# Refining a nanobody against a Flavobacterium DUF4296 protein

The target was a DUF4296 domain-containing protein from Flavobacterium, and the sequence used may represent just one domain of it. The binding site was largely helical, with charged side chains surrounding a few hydrophobic ones. All structures and binding effects described here were computed, not measured.

Target sequence: MKKFIAIGLLLLFVSCRQGNAVEKPGKLIEREKMADILYDLSLLQAIRSQSPNTLRDENVDPQQYIYKKYAIDSITLAQNHKYYASKLEEYAKIQEEVKARVQARIKENEPKKDIKK

Starting nanobody (VHH): QVQLVESGGGLVQTGDSLRLSCAASGRILLISFLGWFRQAPGKERELVAAIRLGGGKTYYADFAKGRFTISRDNAKNMLYLRMSSLKPEDTAVYYCAAITRRPLDNWAEGVAYWGQGTQVTVSS

The two are predicted to dock like this:
């Protein structure tokens, strides 16, 4: 009785804390590829916030661009994102990698020919 | 929309080193990789090396590992290929490329923009 109650409470707490019971997606995306997808999504979001006309000039739908590039649909991406997010320590590392990579890419992409100072 | 200008090719001797340069400009924000390809007479273009934009992860063809180094200068927006221990079989036209996606089995299919190419000739 107490043993089953404690196990049940633990499962509920982990589920409330984003996914002890999160199933593997039917189409699992590898960690490196998932990080690449999250990077591209974050980069496109930064472009939309800071330079909205850039995507308009390209006539690019950011969501369709990502889905085509990686041959995924929105359901597959959402399932994989939920799965990886349930792995709190691993997900935090992926997020740090993505943040650092976005920051590096934005800095690298300065269109200026000269760097003052 | 993306301009790629190579330089640094030429005639060298077996065992020499050579550094190729590529100035990449324009709208490269959505480009995923910059890379070098080569094409010897009668052969298809083949990947030599690629560098992933944002963090700089590198990829090399087997023949290039240990002899060639791809790098990028962020401040100058330059892509480099340092080639060392050159052999006559490295003789080819070398192309700078901007790659929007990598298909599983053929890097060239993901190329959106090619440079004009620079000739490298390695004499015996």
């Amino acid at each position: 009785m107490k043993k089953f109650i404690a196990i049940g409470l633990l499962l509920l707490f982990v589920s409330c804390r984003q996914g002890n019971a999160v199933e593997k997606p039917g189409k699992l995306i590898e960690r490196e590829k998932m990080a690449d997808i999250l990077y591209d999504l974050s980069l496109l979001q930064a472009i939309r916030s800071q330079s909205p006309n850039t995507l308009r000039d390209e006539n690019v739908d950011p969501q369709q661009y990502i889905y085509k590039k990686y041959a995924i649909d929105s359901i597959t991406l959402a399932q994989n994102h939920k799965y990886y997010a349930s792995k709190l320590e691993e997900y935090a590392k992926i997020q740090e990698e993505v943040k650092a990579r976005v920051q590096a890419r934005i800095k690298e992409n300065e269109p200026k020919k000269d760097i003052k100072k | 929309q993306v301009q790629l200008v190579e330089s640094g090719g030429g005639l060298v001797q077996t065992g020499d080193s050579l550094r190729l340069s590529c100035a990449a400009s324009g709208r490269i924000l959505l480009i995923s990789f910059l890379g070098w390809f080569r094409q010897a007479p009668g052969k298809e273009r083949e990947l030599v090396a690629a560098i992933r934009l944002g963090g700089g992860k590198t990829y090399y063809a087997d023949f290039a590992k240990g002899r060639f180094t791809i790098s990028r200068d962020n401040a100058k927006n330059m892509l480099y290929l340092r080639m060392s221990s050159l052999k006559p079989e490295d003789t080819a036209v070398y192309y700078c490329a901007a790659i929007t996606r990598r298909p599983l089995d053929n890097w060239a299919e993901g190329v959106a923009y090619w440079g004009q190419g620079t000739q490298v000739t390695v004499s015996s």

Residues are numbered sequentially along each chain, not by an antibody scheme. At the start, the nanobody's CDR1 loop rested against the target's Leu44 and Ile47 and hydrogen-bonded to Tyr65, Lys69 and Arg105. CDR2 met the target's Glu32, Asp36, Arg101 and Glu108, and framework Arg72 formed a salt bridge with that last glutamate. Each variant was built on and compared with the template, meaning the best design so far.

## CDR1 and CDR3

The first variant, I28Q/L29V/S32E in CDR1, was predicted to destabilize the complex severely. In the template, the backbone of Ile28 hydrogen-bonded to the target's Arg105, Leu29 lay against Ile47, Arg105 and Asn109, and Ser32 hydrogen-bonded to Lys69. The variant could not be placed reliably on the target. A shorter side chain at 29 or a larger, charged one at 32 may have spoiled the fit, but their effects could not be separated.

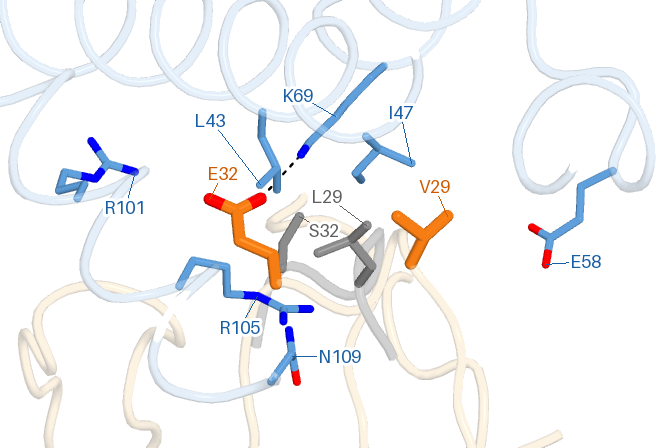
L29V and S32E near the target's Ile47, Lys69 and Arg105, with old side chains in gray, new ones in orange and target residues in blue. Here and below, any dashes link polar atoms that lie close in one sampled model; the text goes by what most predictions agree on, which may be fewer bonds.

L104P, in CDR3, came out ahead in the prediction and became the template. Neither leucine nor proline touched the target consistently, so contacts did not explain the gain. Proline restricts the backbone and may have favored a useful loop shape.

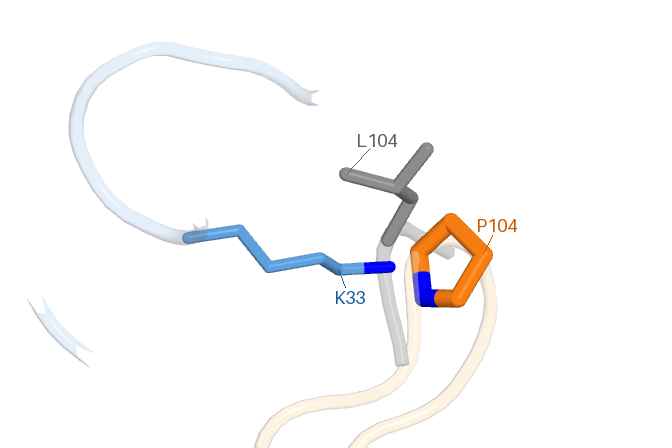
L104P near the target's Lys33, with the old binder laid onto the new pose.

## CDR2 and the helix bearing the target's Glu108

With G54S/G56A/R102Y, predicted affinity decreased sharply. The backbone of the nanobody's Gly54 had hydrogen-bonded to the target's Glu108, which Gly56 only grazed, while Arg102 in CDR3 had formed a salt bridge with the target's Glu32. No dependable binding pose emerged. The variant both replaced two flexible glycines and removed a charge pair, leaving the cause open.

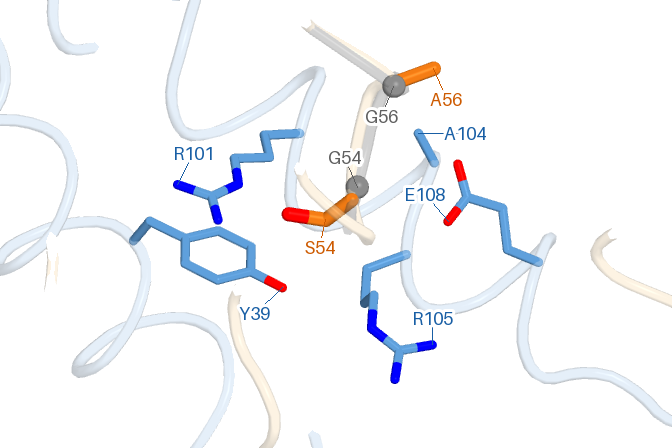
G54S and G56A near the target's Arg101, Arg105 and Glu108, with the variant laid onto the earlier pose.

G54M alone also came out far behind in the prediction. The template's backbone hydrogen bond to the target's Glu108 gave way to an uncertain pose, showing that a change at 54 was enough to upset the modelled complex. Methionine may have been too bulky where the loop approached the helix.

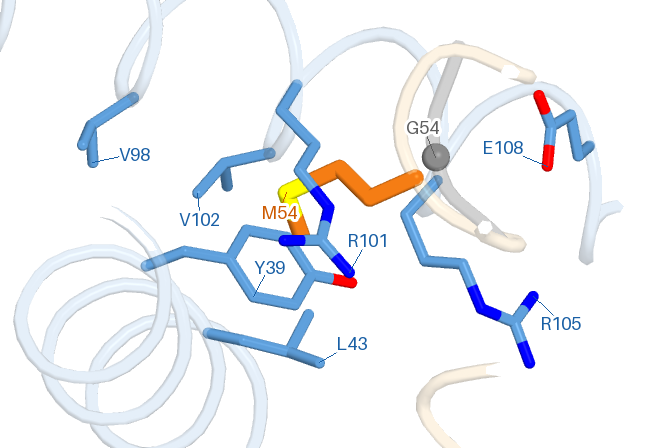
G54M near the target's Tyr39, Arg101, Arg105 and Glu108, with the variant laid onto the earlier pose.

A smaller, polar substitution, G54N, was likewise predicted to be strongly destabilizing. Again there was no trustworthy pose to preserve the bond to the target's Glu108. Asparagine tolerates some backbone angles typical of glycine, so this result suggested that the position had little room for a side chain of either polarity.

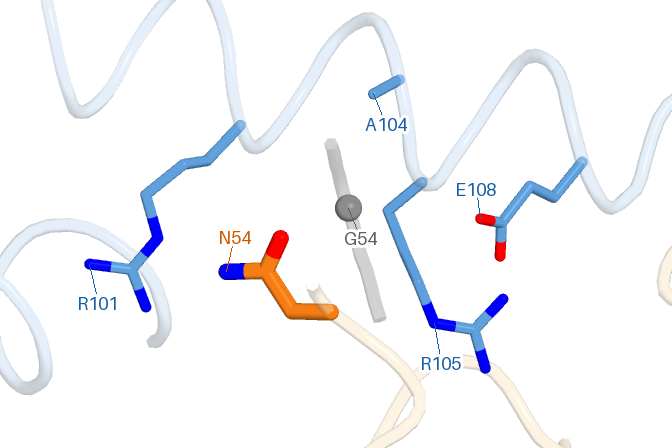
G54N beside the target's Arg101, Ala104, Arg105 and Glu108.

## Around the target's Lys69 and Arg101

Predicted affinity increased with T100D in CDR3, and the substitution was carried forward. Threonine had made a backbone hydrogen bond to the target's Lys69. Aspartate kept it and also packed against that lysine. A negative charge near a positive one plausibly helped, although no salt bridge was seen.

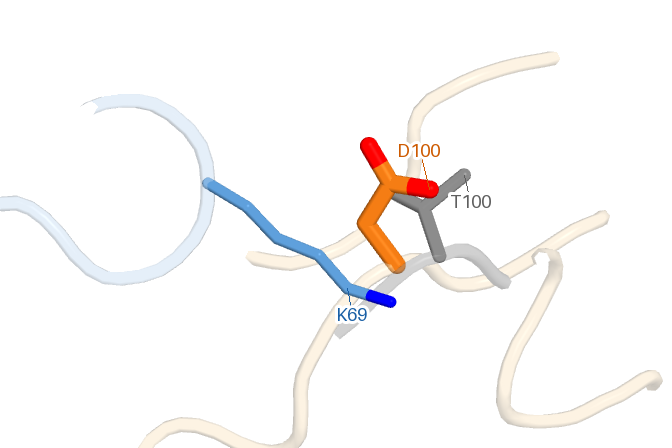
T100D next to the target's Lys69.

The combination S32T/G54T/G55A fell far behind in the prediction. In the template, Ser32 hydrogen-bonded to the target's Lys69 and, through its backbone, to the target's Arg101, while the backbones of Gly54 and Gly55 both bonded to Glu108. The variant's placement was unreliable. Replacing Gly54 could have been sufficient, so little was learned about the other two substitutions.

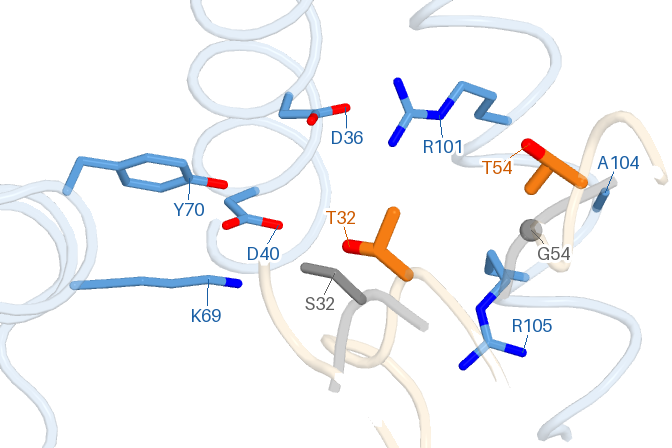
S32T and G54T among the target's Asp40, Lys69, Arg101 and Arg105.

P104K left predicted affinity essentially unchanged, and proline stayed. Neither residue held a lasting contact with the target, although the nanobody's Arg101 gained packing against the target's Lys69. Since lysine did about as well as proline, backbone rigidity was not a sufficient explanation for the earlier gain. Removing an exposed, hydrophobic leucine may have mattered more.

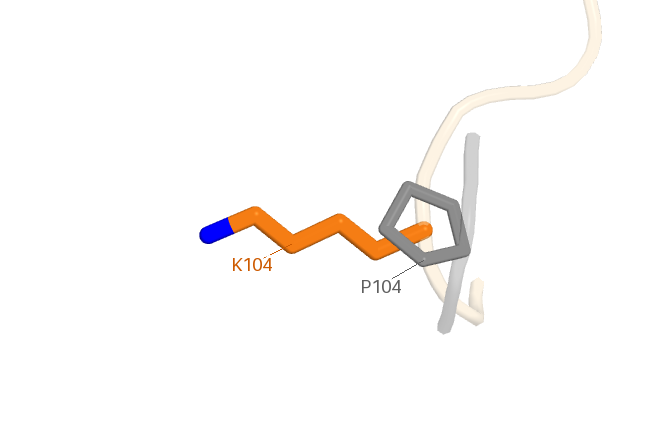
Close-up of P104K, with no target residue near enough to be drawn.

In CDR2, R52W was predicted to destabilize the complex greatly. The nanobody's Arg52 had packed against the target's Arg101 despite their shared positive charge, and with tryptophan no convincing pose was found. Arginines can stack their flat ends together, especially near acidic residues, and a rigid double ring may not have fitted that arrangement.

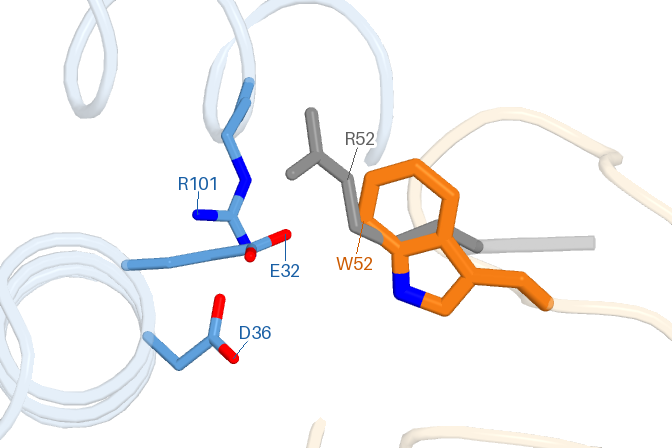
R52W near the target's Glu32, Asp36 and Arg101.

G54E/G55V/Y59W brought a large decrease in predicted affinity. Both glycines had offered backbone hydrogen bonds to the target's Glu108, and Tyr59 had lightly brushed the target's Glu32. The variant had no well-defined pose. Its result fitted the pattern at position 54, with possible repulsion from Glu108 added, but it did not isolate any one substitution.

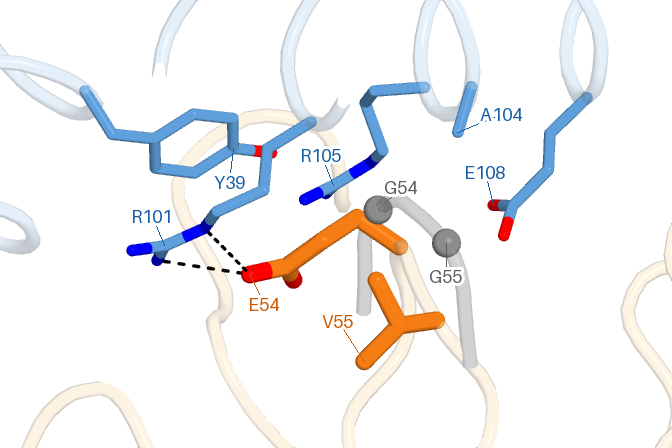
G54E and G55V near the target's Tyr39, Arg101, Arg105 and Glu108.

## CDR1 and the neighboring loops

S32D came out behind in the prediction. Serine had hydrogen-bonded to the target's Lys69 and, by its backbone, to the target's Arg101. Aspartate formed a salt bridge with Lys69, but lost the backbone bond and sat close to the target's negatively charged Asp40. The nanobody's Arg101 also stopped packing against the target's Tyr70. Repulsion and lost contacts apparently outweighed the new charge pair, a reminder to inspect every neighbor of an added charge.

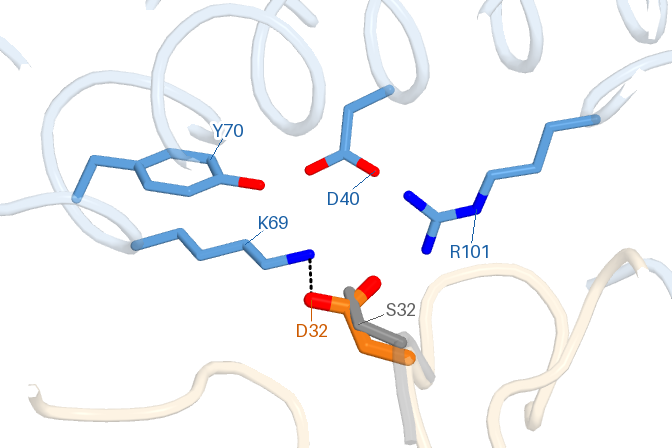
S32D among the target's Asp40, Lys69, Tyr70 and Arg101.

Predicted affinity also decreased with I28Y. The backbone hydrogen bond to the target's Arg105 survived, and the nanobody's Arg101 gained packing against the target's Lys69, so the contacts did not account for the decline. The aromatic ring itself found no new partner.

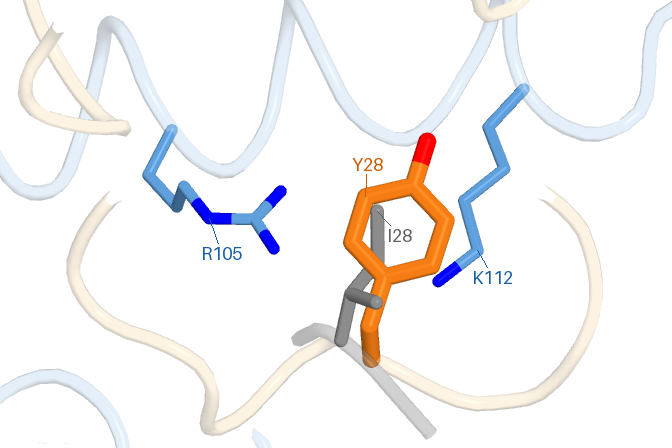
I28Y near the target's Arg105 and Lys112.

R27F was predicted to stabilize the complex and became the template. Arginine had packed against the target's Glu58 and formed a salt bridge with it. Phenylalanine gave up the bridge but lay against both Glu58 and the target's Thr54. Exposed salt bridges often contribute little because water competes for the charges, so broader packing may have been worth more.

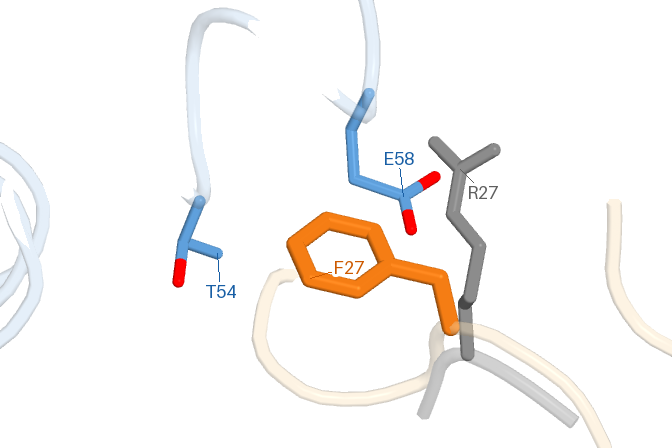
R27F beside the target's Thr54 and Glu58.

I31T/F33Y/R102G came out ahead in the prediction, and all three substitutions were kept. The nanobody's Phe33 had lacked a stable target contact, whereas Tyr33 hydrogen-bonded to the target's Asp36. Position 31 made no regular contact before or after, and Gly102 gave up what had become only a glancing touch between Arg102 and the target's Glu32.

Elsewhere, the nanobody's Ser32 regained its backbone bond to the target's Arg101, and the nanobody's Arg101 and Pro104 packed against the target's Lys69 and Glu30, respectively. Asp100 lost its backbone bond to that lysine. The tyrosine hydroxyl was a plausible contributor, but no variant tested it alone.

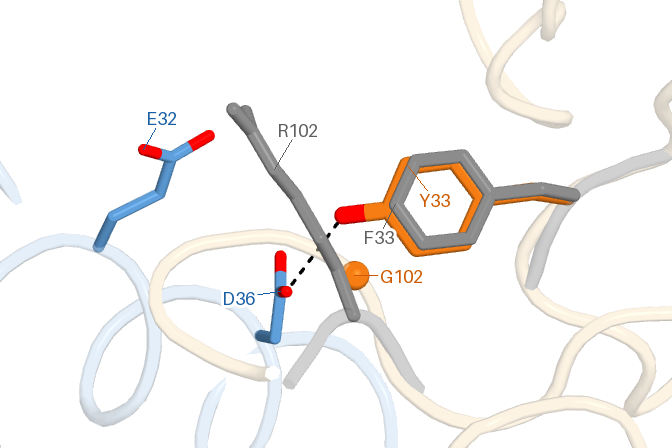
F33Y and R102G near the target's Glu32 and Asp36.

On this updated template, R52W was again predicted to be heavily destabilizing. Arg52 had still packed against the target's Arg101, and the tryptophan variant again lacked a credible pose. The intervening substitutions had evidently not made the ring acceptable.

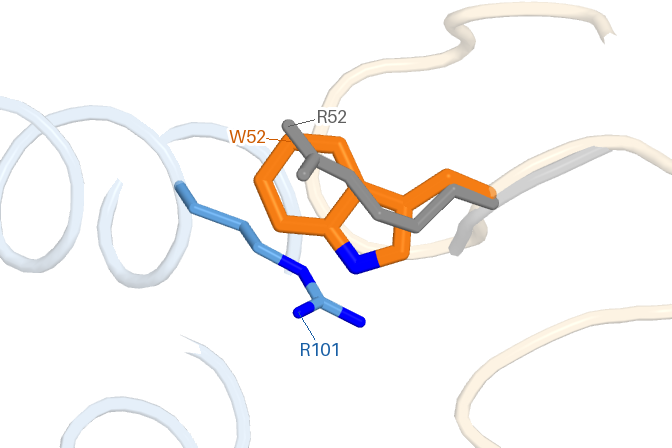
R52W near the target's Arg101, with the variant laid onto the earlier pose.

## The interface as a whole

The best design carried R27F/I31T/F33Y/T100D/R102G/L104P. It came out far ahead of the starting nanobody in the prediction, with a confidently modelled interface.

Final sequence: QVQLVESGGGLVQTGDSLRLSCAASGFILLTSYLGWFRQAPGKERELVAAIRLGGGKTYYADFAKGRFTISRDNAKNMLYLRMSSLKPEDTAVYYCAAIDRGPPDNWAEGVAYWGQGTQVTVSS

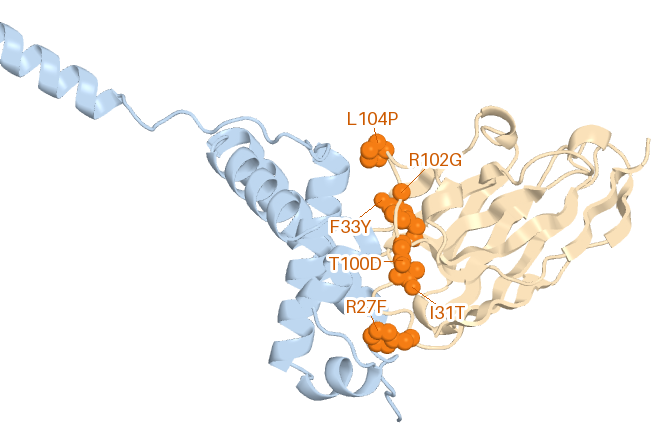
The final complex, with the target in pale blue, the nanobody in pale orange and side chains that differ from the start as orange spheres.

In CDR1, the predictions favored an aromatic ring at 27 against the target's Thr54 and Glu58, and a small, neutral serine at 32 between the target's Lys69 and Asp40. The retained Leu29 and Leu30 supplied hydrophobic packing against the target's Leu43, Leu44, Ile47, Val60 and Tyr65. Tyr33 offered a hydroxyl to the target's Asp36, though its separate value was untested.

In CDR2, the predictions favored Arg52 against the target's Arg101 and glycine at 54, whose backbone joined that of Gly55 and the side chain of framework Arg72 in holding the target's Glu108. In CDR3, they favored aspartate at 100 beside the target's Lys69, and proline or lysine over leucine at 104. The nanobody's Arg101 lay against the target's Lys69 and Tyr70, and Asp105 paired with the target's Lys33.

The predictions argued against replacing the nanobody's Gly54, and against tryptophan at 52, tyrosine at 28 or a negative charge at 32.